Designing a nanobody against a Lentzea oxidase family protein

The target is a pyridoxamine 5'-phosphate oxidase family protein from Lentzea, or possibly one domain of it.

Target sequence: MLTKNGVELSQAECWEMLKTAHVGRVLYTRNAMPLAQPVPFVLHRGLIVFSLDPVTAAGVVRYGCTVGAFQVDDLTDSGTATRSVSVHGELGLLEPGQIAAVEECGLPAHGGEAVYVYIVPEVLIGRRIGDWS

Starting nanobody: QVQLQESGGGLVQAGGSLRLSCAASGYTFSDIAFGWYRQAPGKEREFVAAINWDGFTLYADSVKGRFTISRDNAKNTVYLQMNSLKPEDTAVYYCAANVFDGTITRYWGQGTQVTVSS

Modelled complex:
Amino acid sequence: MLTKNGVELSQAECWEMLKTAHVGRVLYTRNAMPLAQPVPFVLHRGLIVFSLDPVTAAGVVRYGCTVGAFQVDDLTDSGTATRSVSVHGELGLLEPGQIAAVEECGLPAHGGEAVYVYIVPEVLIGRRIGDWS
Amino acid sequence: QVQLQESGGGLVQAGGSLRLSCAASGYTFSDIAFGWYRQAPGKEREFVAAINWDGFTLYADSVKGRFTISRDNAKNTVYLQMNSLKPEDTAVYYCAANVFDGTITRYWGQGTQVTVSS
Repeated sequence: MLTKNGVELSQAECWEMLKTAHVGRVLYTRNAMPLAQPVPFVLHRGLIVFSLDPVTAAGVVRYGCTVGAFQVDDLTDSGTATRSVSVHGELGLLEPGQIAAVEECGLPAHGGEAVYVYIVPEVLIGRRIGDWS
Repeated sequence: QVQLQESGGGLVQAGGSLRLSCAASGYTFSDIAFGWYRQAPGKEREFVAAINWDGFTLYADSVKGRFTISRDNAKNTVYLQMNSLKPEDTAVYYCAANVFDGTITRYWGQGTQVTVSS
């Protein structure tokens, strides 16, 4: 019976996890290969924002309109994951006028050449992770 | 494990054009994103342009509209077309490759000199 392991989080719980977490994974596909990139991030004005060096950013952002996926886990003191949130939404690059507002948030500077990537949290699906025994 | 070799540098008059090439070898089964960086004497290396497998590109603001990055996947070669060159574009230009194979590994070429005379 798998129902207790798949209990869905409320939308409020999903947003609380995004507000308190510091690291997540951006999920993307390159030539049909699914990939995940762990990144420090912030939630800024309702957007998930993280920084990459420009060549890595070119590898993460796809040609044309891009939908991104992002995942955050919540860990116990023992390091066991207890909750996760998957986020889907528009993925894009912050414009120069938006960058100053996020540079104060402590994201990696990548030698002064950081590219700032955003994901709009349009769909949030959270799950409570149960006993894996 | 990826080896990068730049070519196409040289001396050019302001307003002129050059095309740089970067040939990659030793390539394995992974997506490669390429970039061009440059370093002028006494300055830090700075980003110029990047391109991914699908042709998505990024440019530094200082070169937008003048430089174009492109790639020929059959030849495993990246190009930088540089138009309307200015003396401030004088630098050693480096090719970079990010290999995405379970981790991200950056490889650098040895550089090619571009000199723009006024």

The site comprises the target's helical stretch from Pro54 to Gly59, its flanking loops, and nearby residues including Arg30 and Leu35. Numbering is sequential along each chain, with no antibody scheme applied. All structures and binding effects here are computed, and none has been tested experimentally. Each round makes a change to the working design, the best so far, and is judged against it.

Round 1. Would the Gly35Tyr variant bind the target less well than the working design? Prediction: yes, far less well. Gly35 in CDR1 only grazes the target's Val55, and with tyrosine there the complex cannot be modelled reliably. The ring probably needs more room than exists.

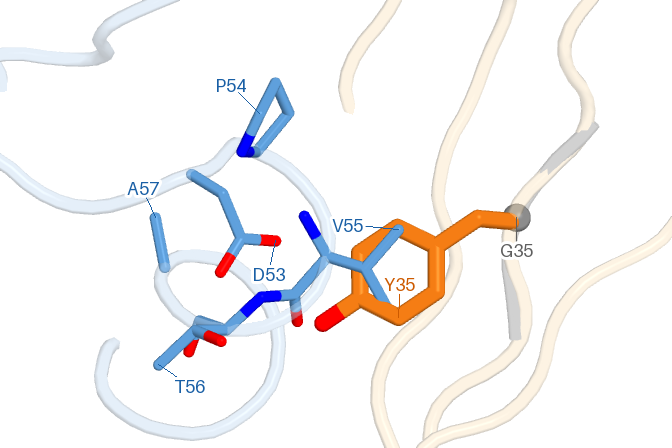
Gly35Tyr overlaid on the earlier pose near target Asp53 to Ala57, with the old residue gray, the new one orange and the target blue. These views use one predicted model apiece and draw its polar contacts as dashes; the text goes by what most predictions agree on, which may be fewer bonds.

Round 2. Does Phe100Arg favour binding or disfavour it? Prediction: it strongly disfavours it. Phe100 in CDR3 rests against the target's Arg30, whereas the variant finds no convincing placement. Putting a positive charge beside another may be the trouble.

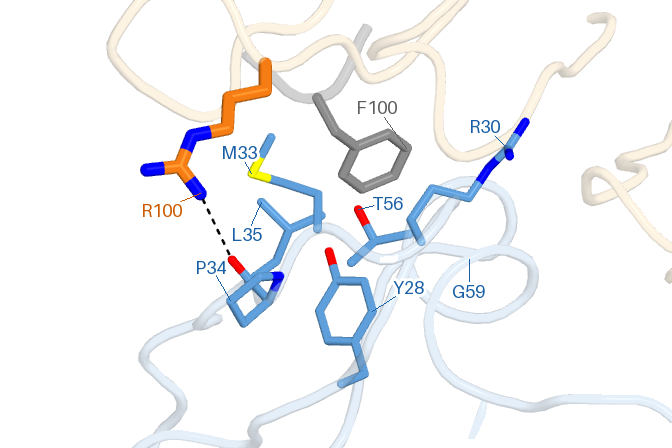
Phe100Arg with target Arg30, Met33 and Leu35.

Round 3. If Asn98Leu were adopted, would it be worth keeping for binding purposes? Prediction: no, binding declines sharply. Asn98 in CDR3 touches the target's Val55 and hydrogen bonds to Thr56. The variant's position is uncertain, but leucine's side chain cannot hydrogen bond, which suggests this spot needs polarity.

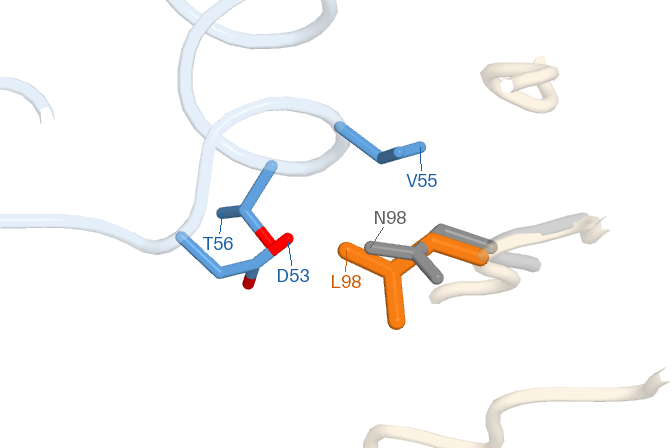
Asn98Leu overlaid on the earlier pose near target Asp53, Val55 and Thr56.

Round 4. Would the Phe56Trp variant bind less well than the working design? Prediction: yes, much less well. Phe56 in CDR2 lies against the target's Ala58, Val61, Arg62 and Tyr63. Tryptophan yields no dependable model, perhaps because its larger ring fits this surface poorly.

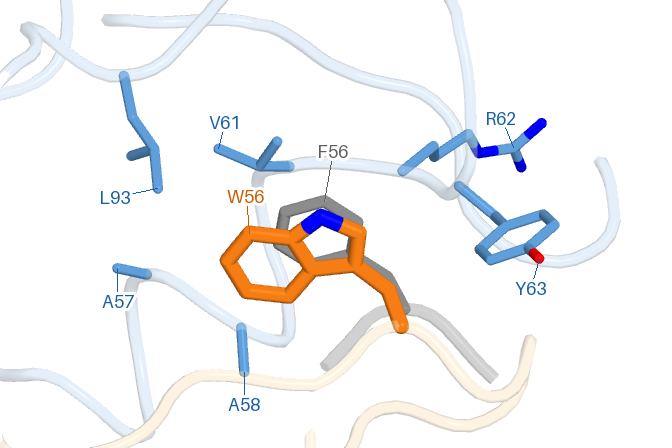
Phe56Trp with target Ala58, Val61, Arg62 and Tyr63.

Round 5. Does Leu58Lys favour binding or disfavour it? Prediction: it heavily disfavours it. Leu58 in CDR2 covers the target's Pro54, Ala57 and Ala58, none of which can balance a charge. That mismatch may be why the lysine variant has no clear binding position.

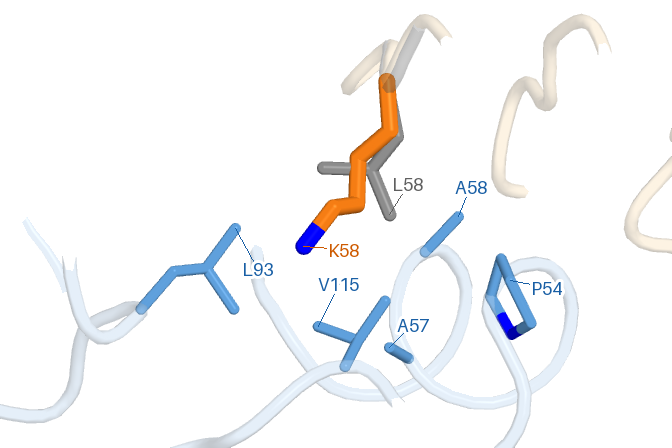
Leu58Lys overlaid on the earlier pose near target Pro54, Ala57 and Ala58.

Round 6. Would Phe56Gln be worth keeping for binding purposes? Prediction: no, binding falls steeply. No trustworthy arrangement emerges, and a flexible amide is probably a poor substitute for the ring against the target's Ala58 and Val61 to Tyr63. Since tryptophan also fares badly, both shape and hydrophobicity seem to matter.

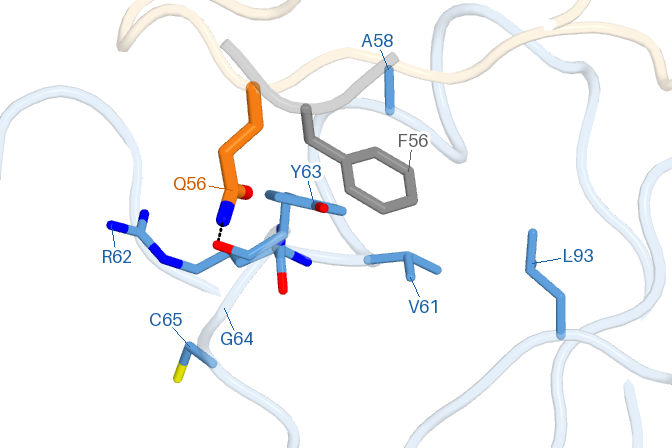
Phe56Gln with target Ala58, Val61, Arg62 and Tyr63.

Round 7. Would the Ala33Val variant bind less well than the working design? Prediction: no, it would bind far better. Ala33 in CDR1 hardly reaches the target's Val55, while valine sits against both Val55 and Ala58, apparently filling a small hydrophobic gap. Elsewhere, the binder's Thr57 gains a hydrogen bond to Tyr63, Asn98 gains a backbone hydrogen bond with Arg30, and Phe100 shifts from Arg30 to Leu35. The binder's Asp31 loses its hydrogen bond to Asn31. Val33 joins the working design.

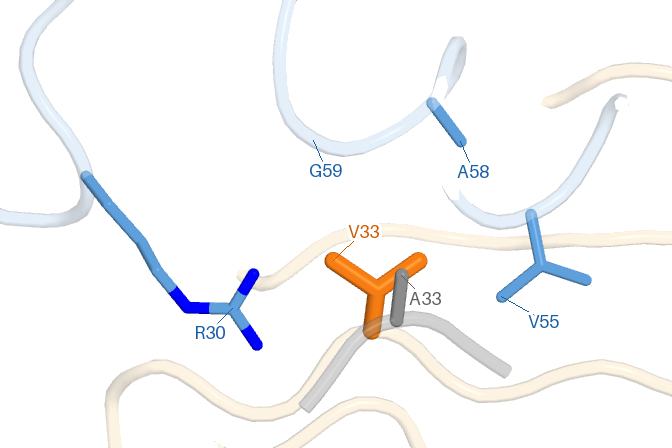
Ala33Val with target Arg30, Val55, Ala58 and Gly59.

Round 8. Does Phe56Asp favour binding or disfavour it? Prediction: it strongly disfavours it. Aspartate still touches the target's Arg62 and Tyr63 and hydrogen bonds to the Tyr63 backbone, but it leaves Ala58 and Val61. The binder's Leu58 also loses contact with the target's Ala57 and Ala58. The new bond seemingly cannot make up for the lost nonpolar contact.

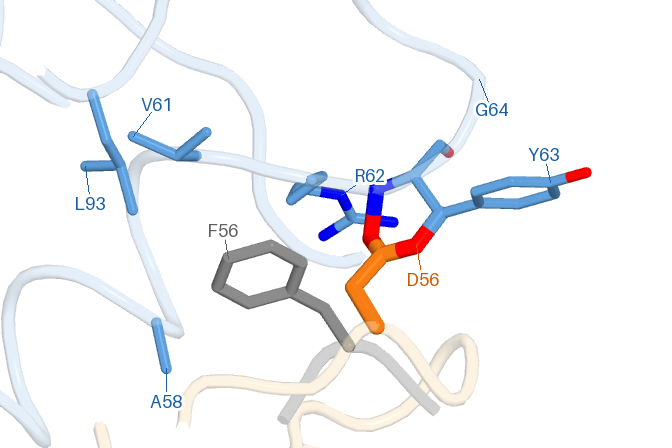
Phe56Asp with target Ala58, Val61, Arg62 and Tyr63.

Round 9. If Asn52Phe were adopted, would it be worth keeping? Prediction: no, binding declines greatly. Asn52 in CDR2 hydrogen bonds to the backbone of the target's Ala58. Phenylalanine gives no credible complex, plausibly because it removes that bond and crowds the helix.

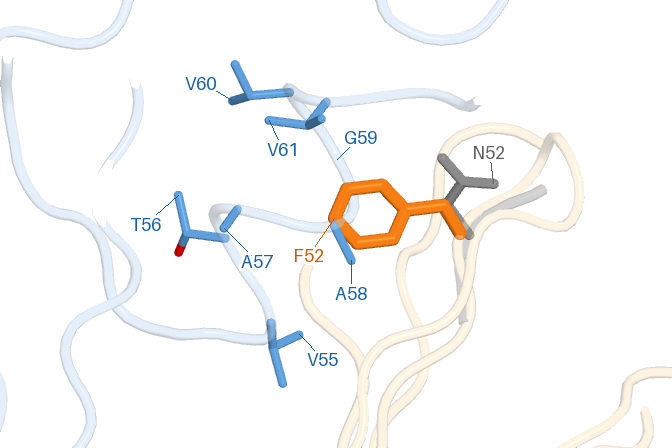
Asn52Phe overlaid on the earlier pose near target Val55 to Val61.

Round 10. Would the Leu58Phe variant bind less well than the working design? Prediction: yes, far less well. The ring keeps leucine's contacts with the target's Pro54, Ala57 and Ala58 and adds Leu93 and Val115. However, the binder's Phe56 leaves Ala58 and Thr57 loses its hydrogen bond to Tyr63. The extra bulk may unsettle its neighbours, so touching more residues need not help.

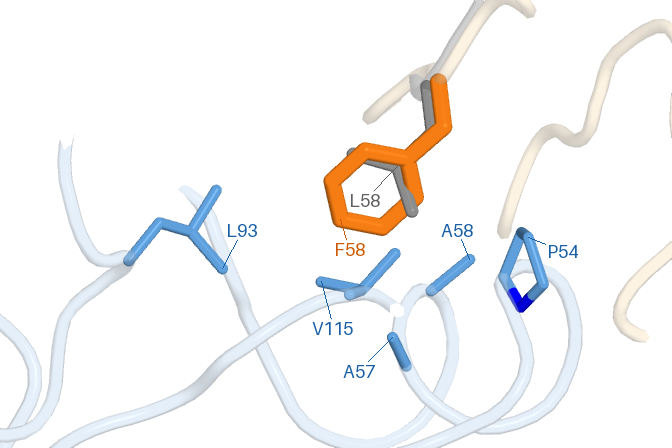
Leu58Phe with target Pro54, Ala57, Ala58, Leu93 and Val115.

Round 11. Does Ile32Pro favour binding or disfavour it? Prediction: neither, it seems. Both residues at this CDR1 position merely brush the target's Arg30, so little appears to be at stake. The binder's Asp31 leaves Asn31 and Thr57 loses its bond to Tyr63, without evident cost. The working design retains Ile32.

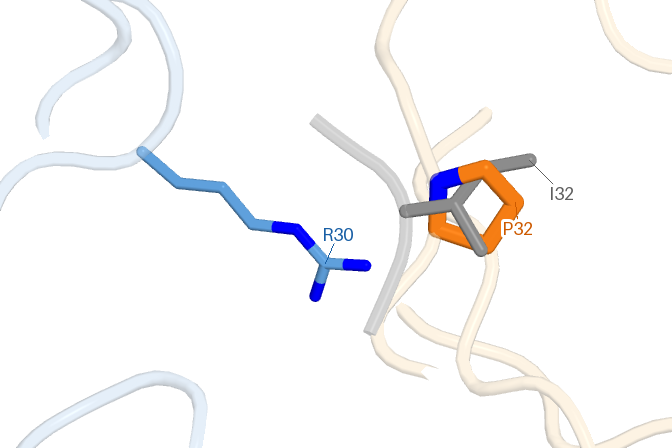
Ile32Pro with target Arg30.

Round 12. Would Phe100Leu be worth keeping for binding purposes? Prediction: no, binding declines with it. Leucine preserves the contact with the target's Leu35, and adds contact and a backbone hydrogen bond with Arg30. Meanwhile the binder's Asp31 loses its backbone bond with Arg30, and Leu58 leaves Pro54. These trades offer no clear explanation, though an aromatic ring may fit better here.

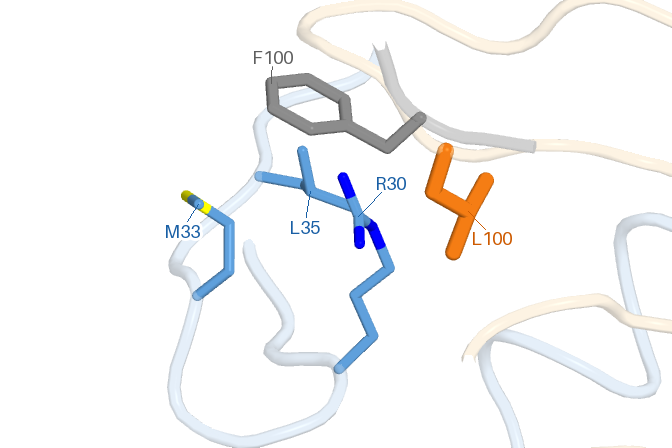
Phe100Leu with target Arg30, Met33 and Leu35.

Round 13. Would the Asn98Asp variant bind less well than the working design? Prediction: no, it would bind better. Aspartate keeps the contact with the target's Val55 and the backbone hydrogen bond with Arg30. It gives up the bond to Thr56, which the binder's Arg106 now engages. A negative charge may suit the surroundings of Arg30, although this model shows no salt bridge between them. Asp98 is carried forward.

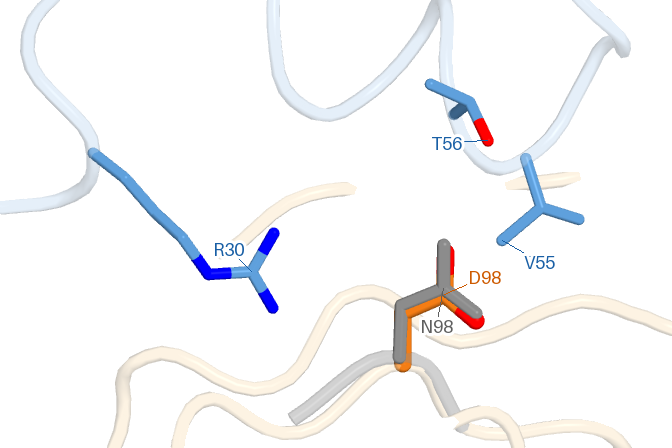
Asn98Asp with target Arg30, Val55 and Thr56.

Round 14. Does Asp54Glu favour binding or disfavour it? Prediction: neither, apparently. Asp54 in CDR2 now scarcely meets the target's Arg62, while the longer glutamate lies against it and forms a salt bridge. The binder's Gly55 also takes over from Thr57 in hydrogen bonding to Tyr63. Competition from water may limit what the charge pair contributes. Asp54 stays.

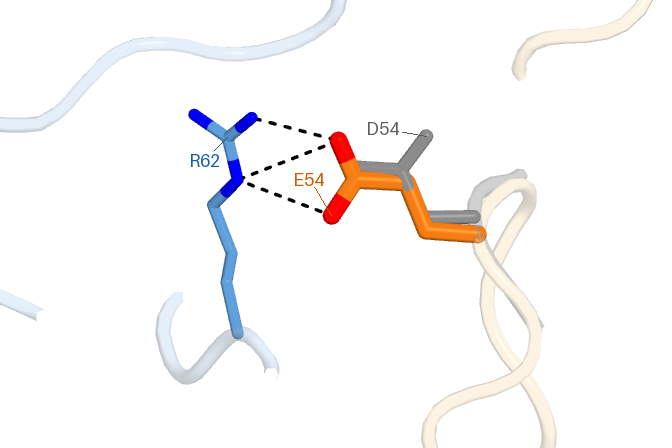
Asp54Glu with target Arg62.

Round 15. If Arg106Leu were adopted, would it be worth keeping? Prediction: no, binding drops sharply. Arg106 in CDR3 forms a salt bridge with the target's Asp53, hydrogen bonds to Thr56 and touches Val55. Leucine retains only the Val55 contact, and the binder's Val33 and Ile104 lose Ala58 and Arg30 respectively. A new salt bridge from Asp98 to Arg30 appears unable to compensate.

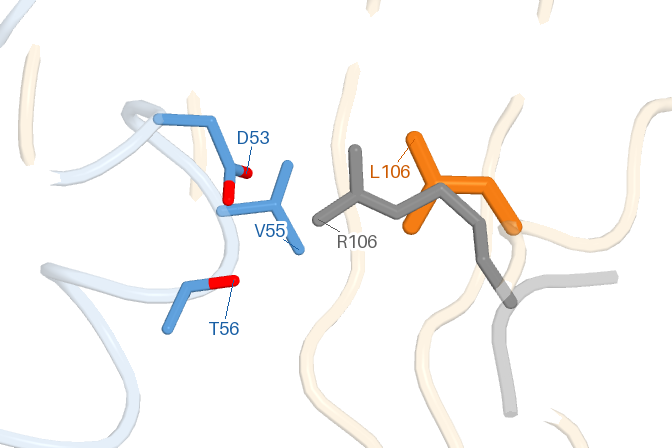
Arg106Leu with target Asp53, Val55 and Thr56.

The best design overall is Ala33Val/Asn98Asp. It is predicted to bind far better than the starting nanobody, with moderate confidence in the modelled interface.

Final sequence: QVQLQESGGGLVQAGGSLRLSCAASGYTFSDIVFGWYRQAPGKEREFVAAINWDGFTLYADSVKGRFTISRDNAKNTVYLQMNSLKPEDTAVYYCAADVFDGTITRYWGQGTQVTVSS

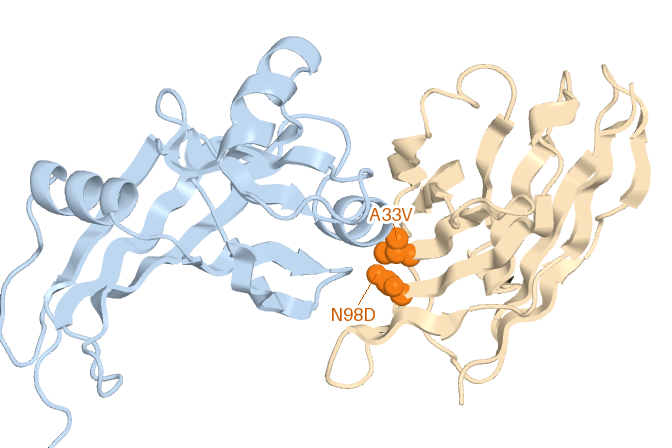
The final complex, with the target pale blue, the binder pale orange and the changed side chains as orange spheres.

What does this target want from a binder? The predictions favour closely fitted hydrophobic side chains around its helix: valine at binder position 33 against Val55 and Ala58, leucine at 58 against Pro54 and Ala58, and phenylalanine at 56 reaching from Ala58 to Tyr63. The framework's Tyr37 and Phe47 also touch the helix, though neither is varied here. Phenylalanine is preferred at 100 too, beside the target's Met33 and Leu35.

Among polar residues, the predictions favour asparagine at binder position 52 for the Ala58 backbone, aspartate at 98 near Arg30, and arginine at 106 for Asp53 and Thr56. Positions 32 and 54 tolerate the changes tried. They argue against added bulk at 35, 52, 56 and 58, against charged or polar replacements for the hydrophobic residues at 56, 58 and 100, and against leucine at 98 or 106.